Side-chain swaps in a nanobody against a Tyzzerella single-stranded DNA-binding protein

The nanobody covers a surface of β-strands and adjoining loops on a single-stranded DNA-binding protein from Tyzzerella, where aromatic side chains lie among charged ones. All structures and binding outcomes here are computed, with none measured in the laboratory.

Target sequence: MNKSIFSGRLTANPEIKYSQGVEPIAILNFALAVERKYKKEEEPNVDFVNFVAFGKIAEFISKYCTKGKKIGIIGYLKNKTWKDENNKTKTFTEFIVEEVELLDKKENTENESKGITDEETI

Starting nanobody: EVQLQASGGGLVQPGGSLRLSCAASGITFYGYYLSWYRQAPGKQREVVATILSADIPIYQDSVEGRFTISRDMAKNTVYLQMNSLKPEDTAVYFCNADDVFYEDLEYWGQGTQVTVSS

The two are predicted to dock like this:
Amino acid sequence: MNKSIFSGRLTANPEIKYSQGVEPIAILNFALAVERKYKKEEEPNVDFVNFVAFGKIAEFISKYCTKGKKIGIIGYLKNKTWKDENNKTKTFTEFIVEEVELLDKKENTENESKGITDEETI
Amino acid sequence: EVQLQASGGGLVQPGGSLRLSCAASGITFYGYYLSWYRQAPGKQREVVATILSADIPIYQDSVEGRFTISRDMAKNTVYLQMNSLKPEDTAVYFCNADDVFYEDLEYWGQGTQVTVSS
Repeated sequence: MNKSIFSGRLTANPEIKYSQGVEPIAILNFALAVERKYKKEEEPNVDFVNFVAFGKIAEFISKYCTKGKKIGIIGYLKNKTWKDENNKTKTFTEFIVEEVELLDKKENTENESKGITDEETI
Repeated sequence: EVQLQASGGGLVQPGGSLRLSCAASGITFYGYYLSWYRQAPGKQREVVATILSADIPIYQDSVEGRFTISRDMAKNTVYLQMNSLKPEDTAVYFCNADDVFYEDLEYWGQGTQVTVSS
């Protein structure tokens, strides 16, 4: 079983790229700030995790997410290994996104009633 | 059948440049780690550059800053732009496609010779 589950907030606005050609494929690299479950006074409260998304998922994140947006990610880990010039193994890990869910919002905004007429200058 | 065709090698003077190309048939490069390897006479094949599935390039220390790996999905081709070439870059260069999803699904191209000498 190779599944990874994360939730966190985007560290920057998405910058989508496209492959070249007749049918371009969207490619998005992004990072999440993932809150630690157990926080210690002298340690960082978050971990930064890098992800890659392709195609429709990449376009969705680029369209609906900005810096600070909270999202849930389901995906998998893929390792690429090298032998360096000293014959030591180096490992590069990617988290590949399969599913995304928007998690932010209605909780921080109890005013979908932002009906303009309500708050006018009265 | 999957085939990778590497080309663009040749003889060049020190400080010169070459651009290697590797075109694929039978697969698309979407969902692969794409790499260039090289093998000098009497030495083991070594990785030179890899472009990860997210278009993140990684380079061996001896070539970083001089070589650039890239890909063109429309042409189903991966490139290695080699600048500031040195005699120690002389080798046969091979392209490689390693499937992101399956561990034992890997394809190799035929080599192309790069010779750097005055």

Numbering is sequential along each chain and follows no antibody scheme. Initially, the binder's CDR1 and CDR2 loops meet target Lys80 and Glu94, CDR2 and the framework flank target Trp82, and CDR3 reaches target Lys78 and Lys80. Every swap is in the binder, and each variant is built on and compared with the incumbent, the best design so far.

(1) For the Val100 to Leu variant, predicted binding is about unchanged, so the incumbent stays. This CDR3 position exchanges a backbone hydrogen bond to target Lys78 for contact with target Phe54, and binder Thr28 reaches target Ser19. The gains and loss may cancel.

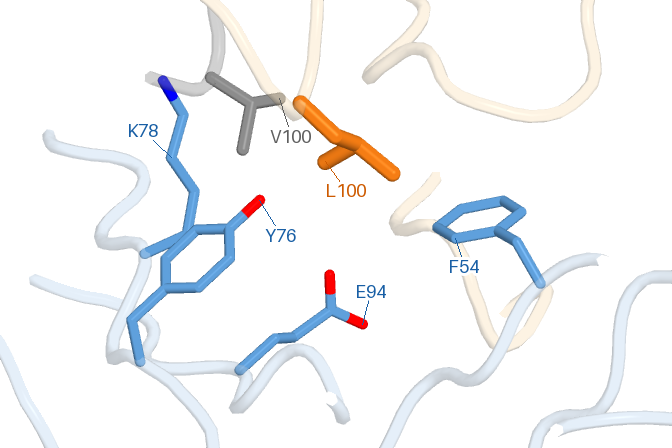
Val100 to Leu near target Phe54, Tyr76, Lys78 and Glu94, with the old side chain gray, the new one orange and target residues blue. Only one of the repeated predictions is pictured each time, with dashes for its possible hydrogen bonds; the text counts only contacts that most of the models share.

(2) Under the Leu52 to Thr swap, interaction is predicted to be disfavoured. This CDR2 leucine rests against target Lys80 and Glu94, whereas the variant has no reliable placement. A shorter, more polar side chain may cover their aliphatic stems poorly.

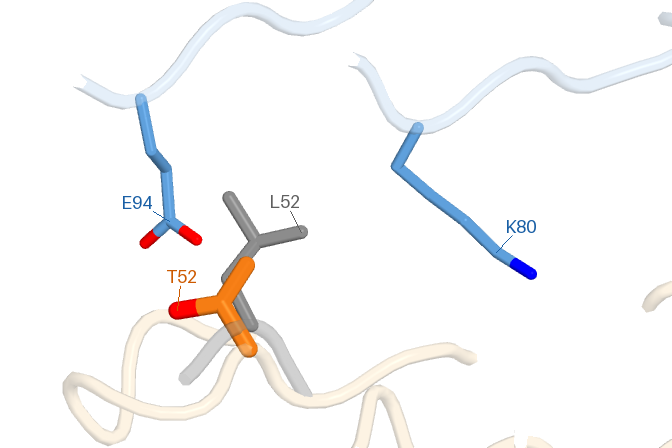
Leu52 to Thr, overlaid on the incumbent's pose, with target Lys80 and Glu94.

(3) Following Tyr59 to Phe, Val100 to Lys and Phe101 to Gly, the target is expected to be bound less well. Tyr59 grazes target Trp82, Phe101 skims target Tyr76 and Lys78, and Val100's backbone bonds to that lysine. The variant's position is uncertain, but an added positive charge there could be repelled.

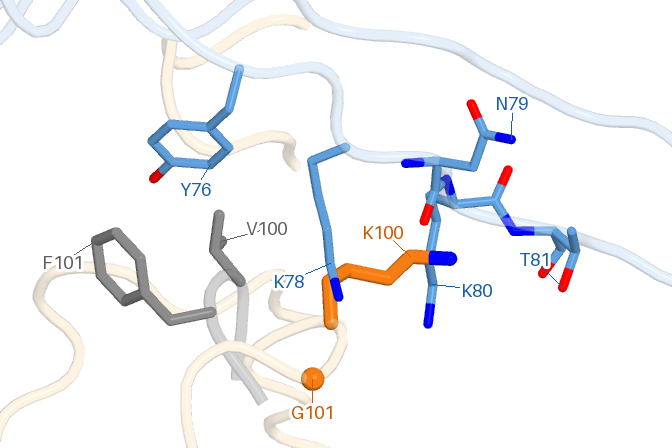
Val100 to Lys and Phe101 to Gly, overlaid on the incumbent's pose, near target Tyr76, Lys78 and Lys80.

(4) If Thr50 to Tyr, Ile58 to Lys and Tyr102 to His are made, predicted binding is compromised, and no dependable complex emerges. Thr50 contacts target Lys80 and hydrogen-bonds to target Trp82, Ile58 lies against target Trp82 and Phe92, and Tyr102 has no steady partner. Bulk and charge may disrupt this aromatic patch.

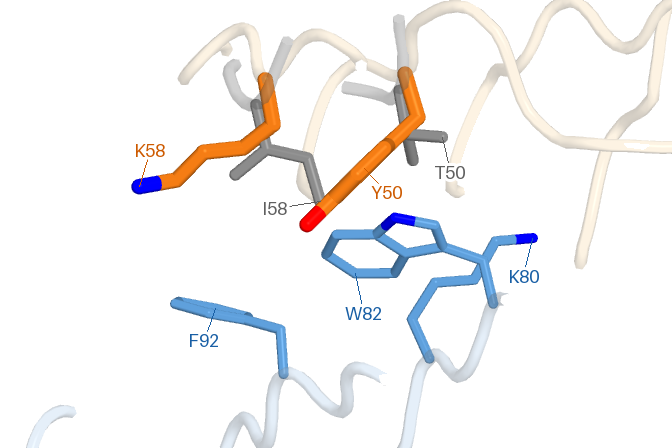
Thr50 to Tyr and Ile58 to Lys with target Lys80, Trp82 and Phe92.

(5) For the variant with Thr50 to Ser, Leu52 to Gly and Tyr59 to Asp, predicted binding deteriorates sharply. All three CDR2 side chains shrink, plausibly removing cover from target Lys80, Trp82 and Glu94, although the resulting arrangement is unresolved.

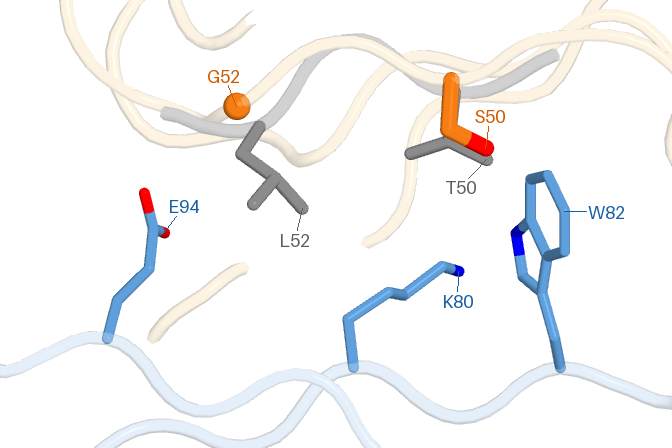
Leu52 to Gly and Thr50 to Ser, overlaid on the incumbent's pose, with target Lys80, Trp82 and Glu94.

(6) With Leu52 to Ile, Ala54 to Asp and Tyr59 to Ile, interaction is predicted to be strongly disfavoured, and docking is uncertain. Ala54's backbone hydrogen-bonds to target Asn29 and Glu94, so aspartate would bring like charges together. Altered branching at binder position 52 could also contribute.

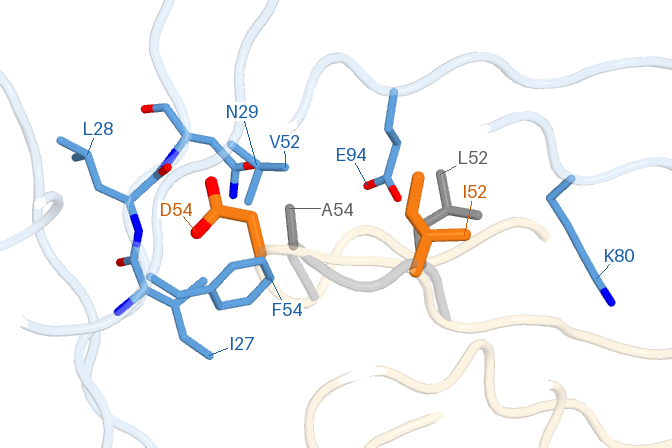
Ala54 to Asp and Leu52 to Ile, overlaid on the incumbent's pose, near target Asn29, Lys80 and Glu94.

(7) Following Ser53 to Asp, Ala54 to Trp and Asp99 to Ser, expected binding falls below the incumbent's. Ser53 bonds to target Glu94 through both backbone and hydroxyl, while Asp99 only brushes target Lys78. No clear pose remains, perhaps because an acid and a large ring confront that glutamate.

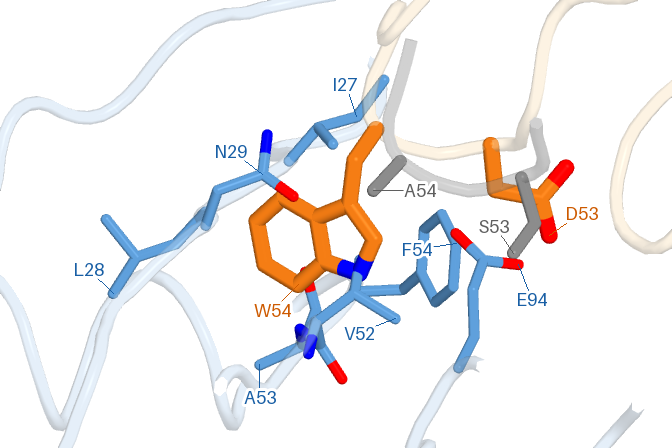
Ala54 to Trp and Ser53 to Asp, overlaid on the incumbent's pose, near target Asn29, Val52 and Glu94.

(8) If Ser35 to Phe, Ser53 to Phe and Ala54 to Trp are made, modelled binding is severely compromised, with no settled placement. Ser35 lightly touches target Lys80, and the other two hydrogen-bond to target Glu94. Three rings probably demand more room than these sites offer.

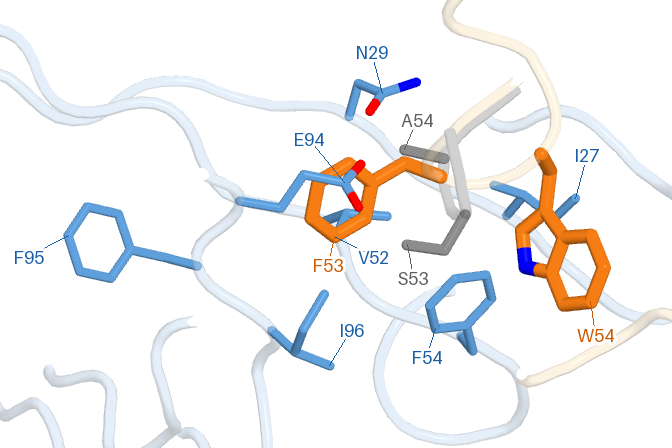
Ser53 to Phe and Ala54 to Trp near target Asn29, Val52, Phe54 and Glu94.

(9) For the Tyr33 to Phe variant, predicted binding improves, making it the incumbent. The CDR1 ring loses its hydrogen bond to target Glu94 but nestles against that residue and target Asn79, retaining target Lys78 and Lys80. Binder Tyr37 gains a hydrogen bond to Lys80 as binder Leu52 leaves it. Binder Met73 reaches target Ile27, and Val100's backbone bond moves to target Tyr76. Removing the hydroxyl apparently lets the ring seat better.

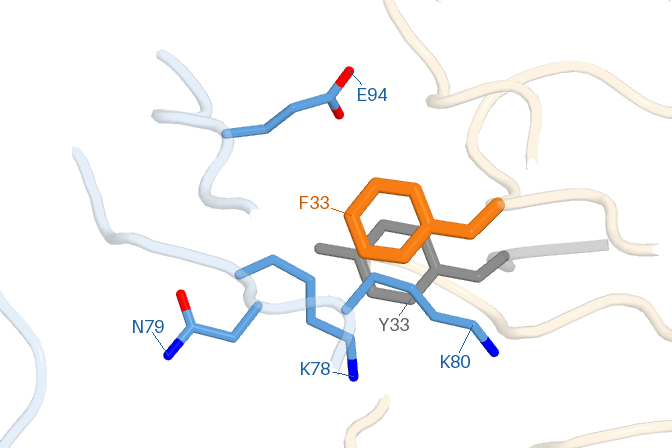
Tyr33 to Phe with target Lys78, Asn79, Lys80 and Glu94.

(10) Under Gly31 to Thr, Ile56 to Arg and Ile58 to Leu, interaction is predicted to be disfavoured. Thr31 gains contact with target Phe54, Arg56 finds no steady partner, and Leu58 keeps target Trp82 and Phe92. Despite other small gains, binder Phe33, Tyr37 and Leu52 lose links to target Asn79, Lys80 and Glu94 respectively, which may explain the decline.

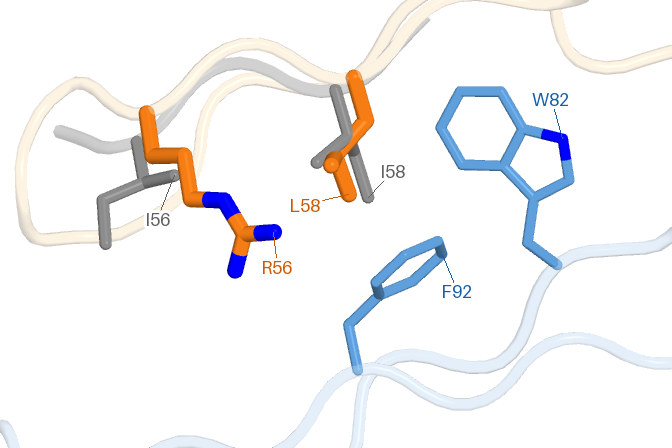
Ile58 to Leu and Ile56 to Arg with target Trp82 and Phe92.

(11) Following Ala54 to Arg, the target is expected to be bound far less well, with no trustworthy pose. Although arginine could pair with target Glu94, alanine's backbone already bonds to that residue and target Asn29. This lone swap suggests little room for a long side chain.

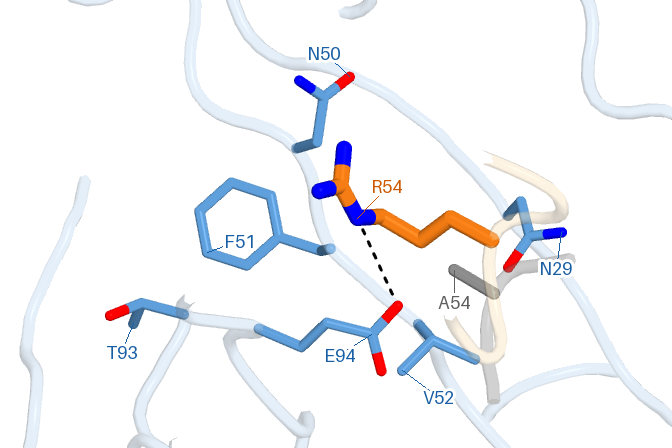
Ala54 to Arg near target Asn29, Val52 and Glu94.

(12) If Leu52 to Tyr, Tyr59 to Phe and Asn96 to Gly are made, predicted binding drops steeply and the placement becomes unreliable. Leu52 now sits against target Phe92 and Glu94, where a ring may not fit. Tyr59 and Asn96 only graze target Trp82 and Lys80 respectively.

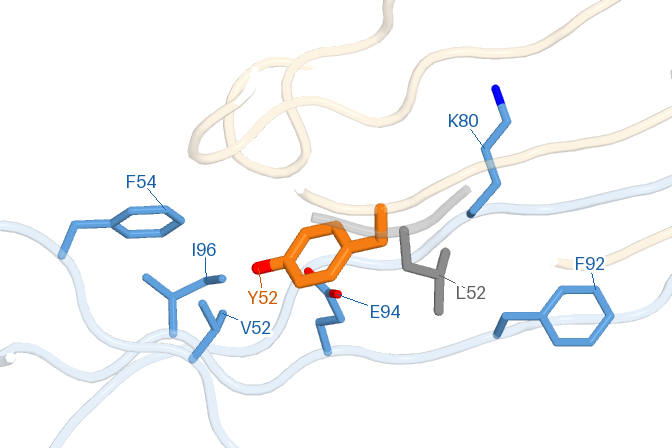
Leu52 to Tyr, overlaid on the incumbent's pose, near target Lys80, Phe92 and Glu94.

(13) For the variant with Ile58 to Phe, Asp98 to Val and Glu103 to Ser, modelled binding deteriorates greatly, leaving no credible pose. Valine cannot keep Asp98's salt bridge to target Lys80, and serine removes an acid near target Lys78. Phenylalanine may also crowd target Trp82 and Phe92.

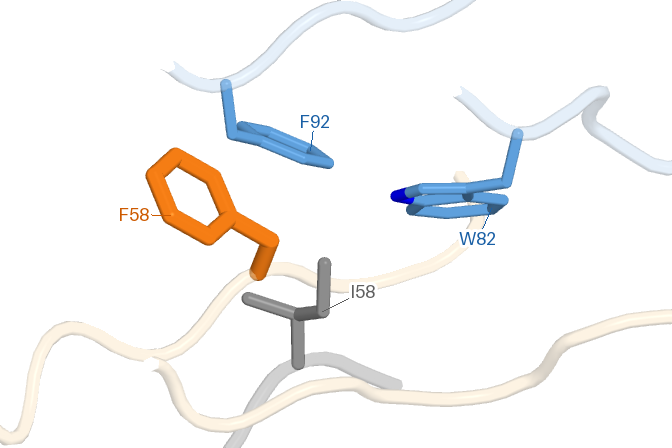
Ile58 to Phe with target Trp82 and Phe92.

(14) Under Tyr30 to Ala, Ser53 to Thr and Val100 to Leu, interaction is predicted to be favoured, and the variant becomes the incumbent. Ala30 retains target Ile27 but releases target Ile25 and Phe54, and binder Thr28 takes up Ile25. Leu100 keeps its backbone bond to target Tyr76 while losing target Lys78 and Ile96. Thr53 preserves the bonds to target Glu94, contacts target Val52 and bonds to target Asn29, which binder Ala54 now only touches. Threonine's extra methyl plausibly helps, but its effect is not isolated.

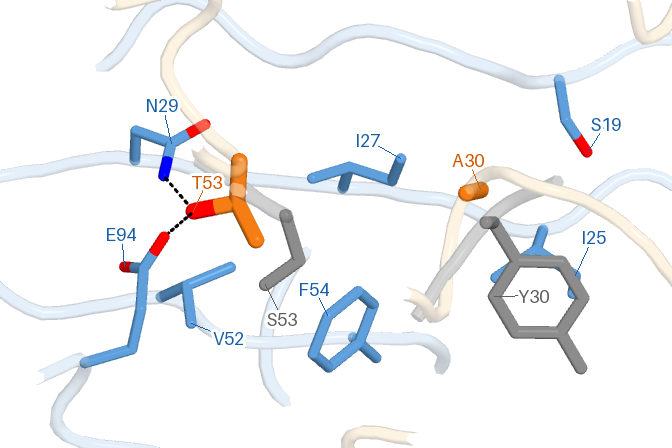
Ser53 to Thr and Tyr30 to Ala near target Ile27, Asn29, Val52 and Glu94.

(15) Following Ile58 to Leu, Phe101 to Leu and Tyr102 to Glu, expected binding is weaker than the incumbent's. Leu58 retains target Trp82 and Phe92, and Leu101 retains target Phe54, but Glu102 loses tyrosine's backbone bond to target Lys78. That loss may matter, although both variants containing Leu58 decline.

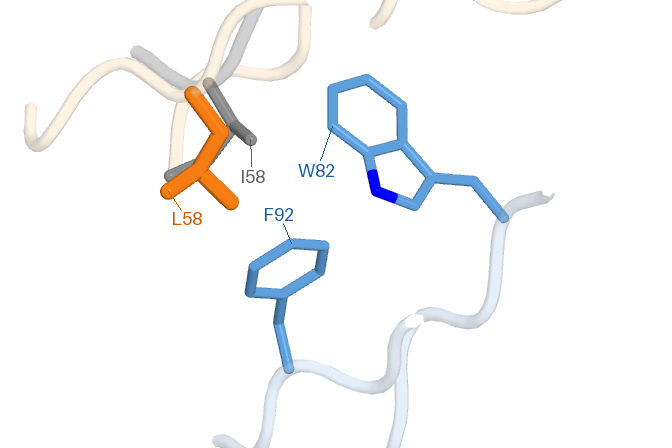
Ile58 to Leu with target Trp82 and Phe92.

(16) If Gly31 to Thr, Phe101 to Leu and Glu103 to Asp are made, predicted binding improves, giving a new incumbent. Thr31 turns a glancing contact with target Phe54 into a fuller one, alongside Leu101. Asp103 forms a salt bridge with target Lys78, which glutamate scarcely met. The first two swaps also appear in weaker variants, so the bridge is an attractive but unproven explanation.

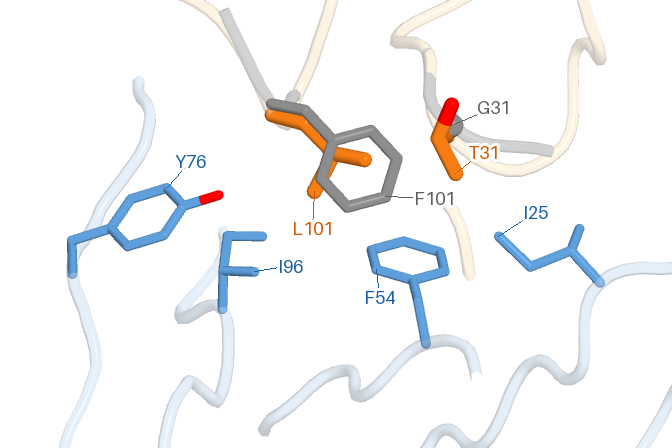
Phe101 to Leu and Gly31 to Thr near target Phe54, Tyr76 and Ile96.

(17) For the variant with Phe33 to Arg, Leu52 to Glu and Asn96 to Gly, predicted binding deteriorates markedly, with no well-defined complex. Arginine replaces the ring between target Lys78 and Lys80, glutamate lands near target Glu94, and glycine forfeits Asn96's hydrogen bond to Lys80. Charge repulsion is a likely contributor.

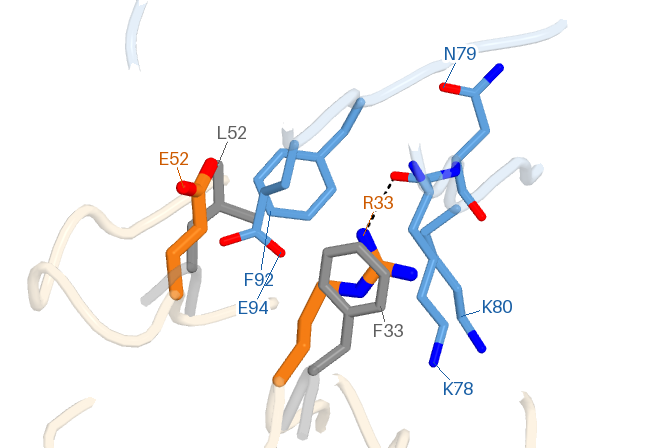
Phe33 to Arg and Leu52 to Glu near target Lys78, Lys80 and Glu94.

The best design is variant 16, which carries Ala30, Thr31, Phe33, Thr53, Leu100, Leu101 and Asp103. It is predicted to bind far better than the starting nanobody, through a confidently modelled interface.

Final sequence: EVQLQASGGGLVQPGGSLRLSCAASGITFATYFLSWYRQAPGKQREVVATILTADIPIYQDSVEGRFTISRDMAKNTVYLQMNSLKPEDTAVYFCNADDLLYDDLEYWGQGTQVTVSS

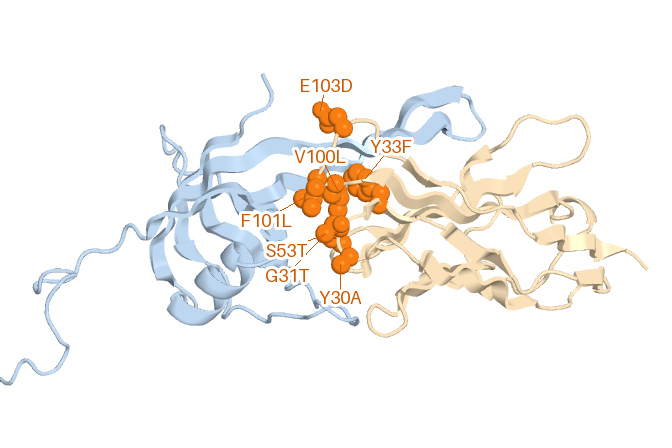
The final complex, with the target pale blue, the binder pale orange and side chains differing from the start as orange spheres.

The predictions favour phenylalanine at binder position 33, against target Lys78, Lys80 and Glu94; this is the only improvement traced to a single swap. Around those lysines they favour acids at binder 98 and 103, with hydrogen bonds from binder Tyr37, Asn96 and the CDR3 backbone. Target Glu94 and Asn29 suit small, neutral partners, here Thr53 and Ala54. The target's aromatics take modest side chains: Thr50 and Ile58 at Trp82, supported by framework Val47 and Gln60, and Thr31 and Leu101 at Phe54.

Binder Leu52 is best retained, since every variant replacing it fares worse, although its slight final contact does not explain why. On evidence mostly from combined swaps, the predictions disfavour bulk or charge at binder 53 and 54, positive charge facing the target's lysines, and removal of the acids that pair with them.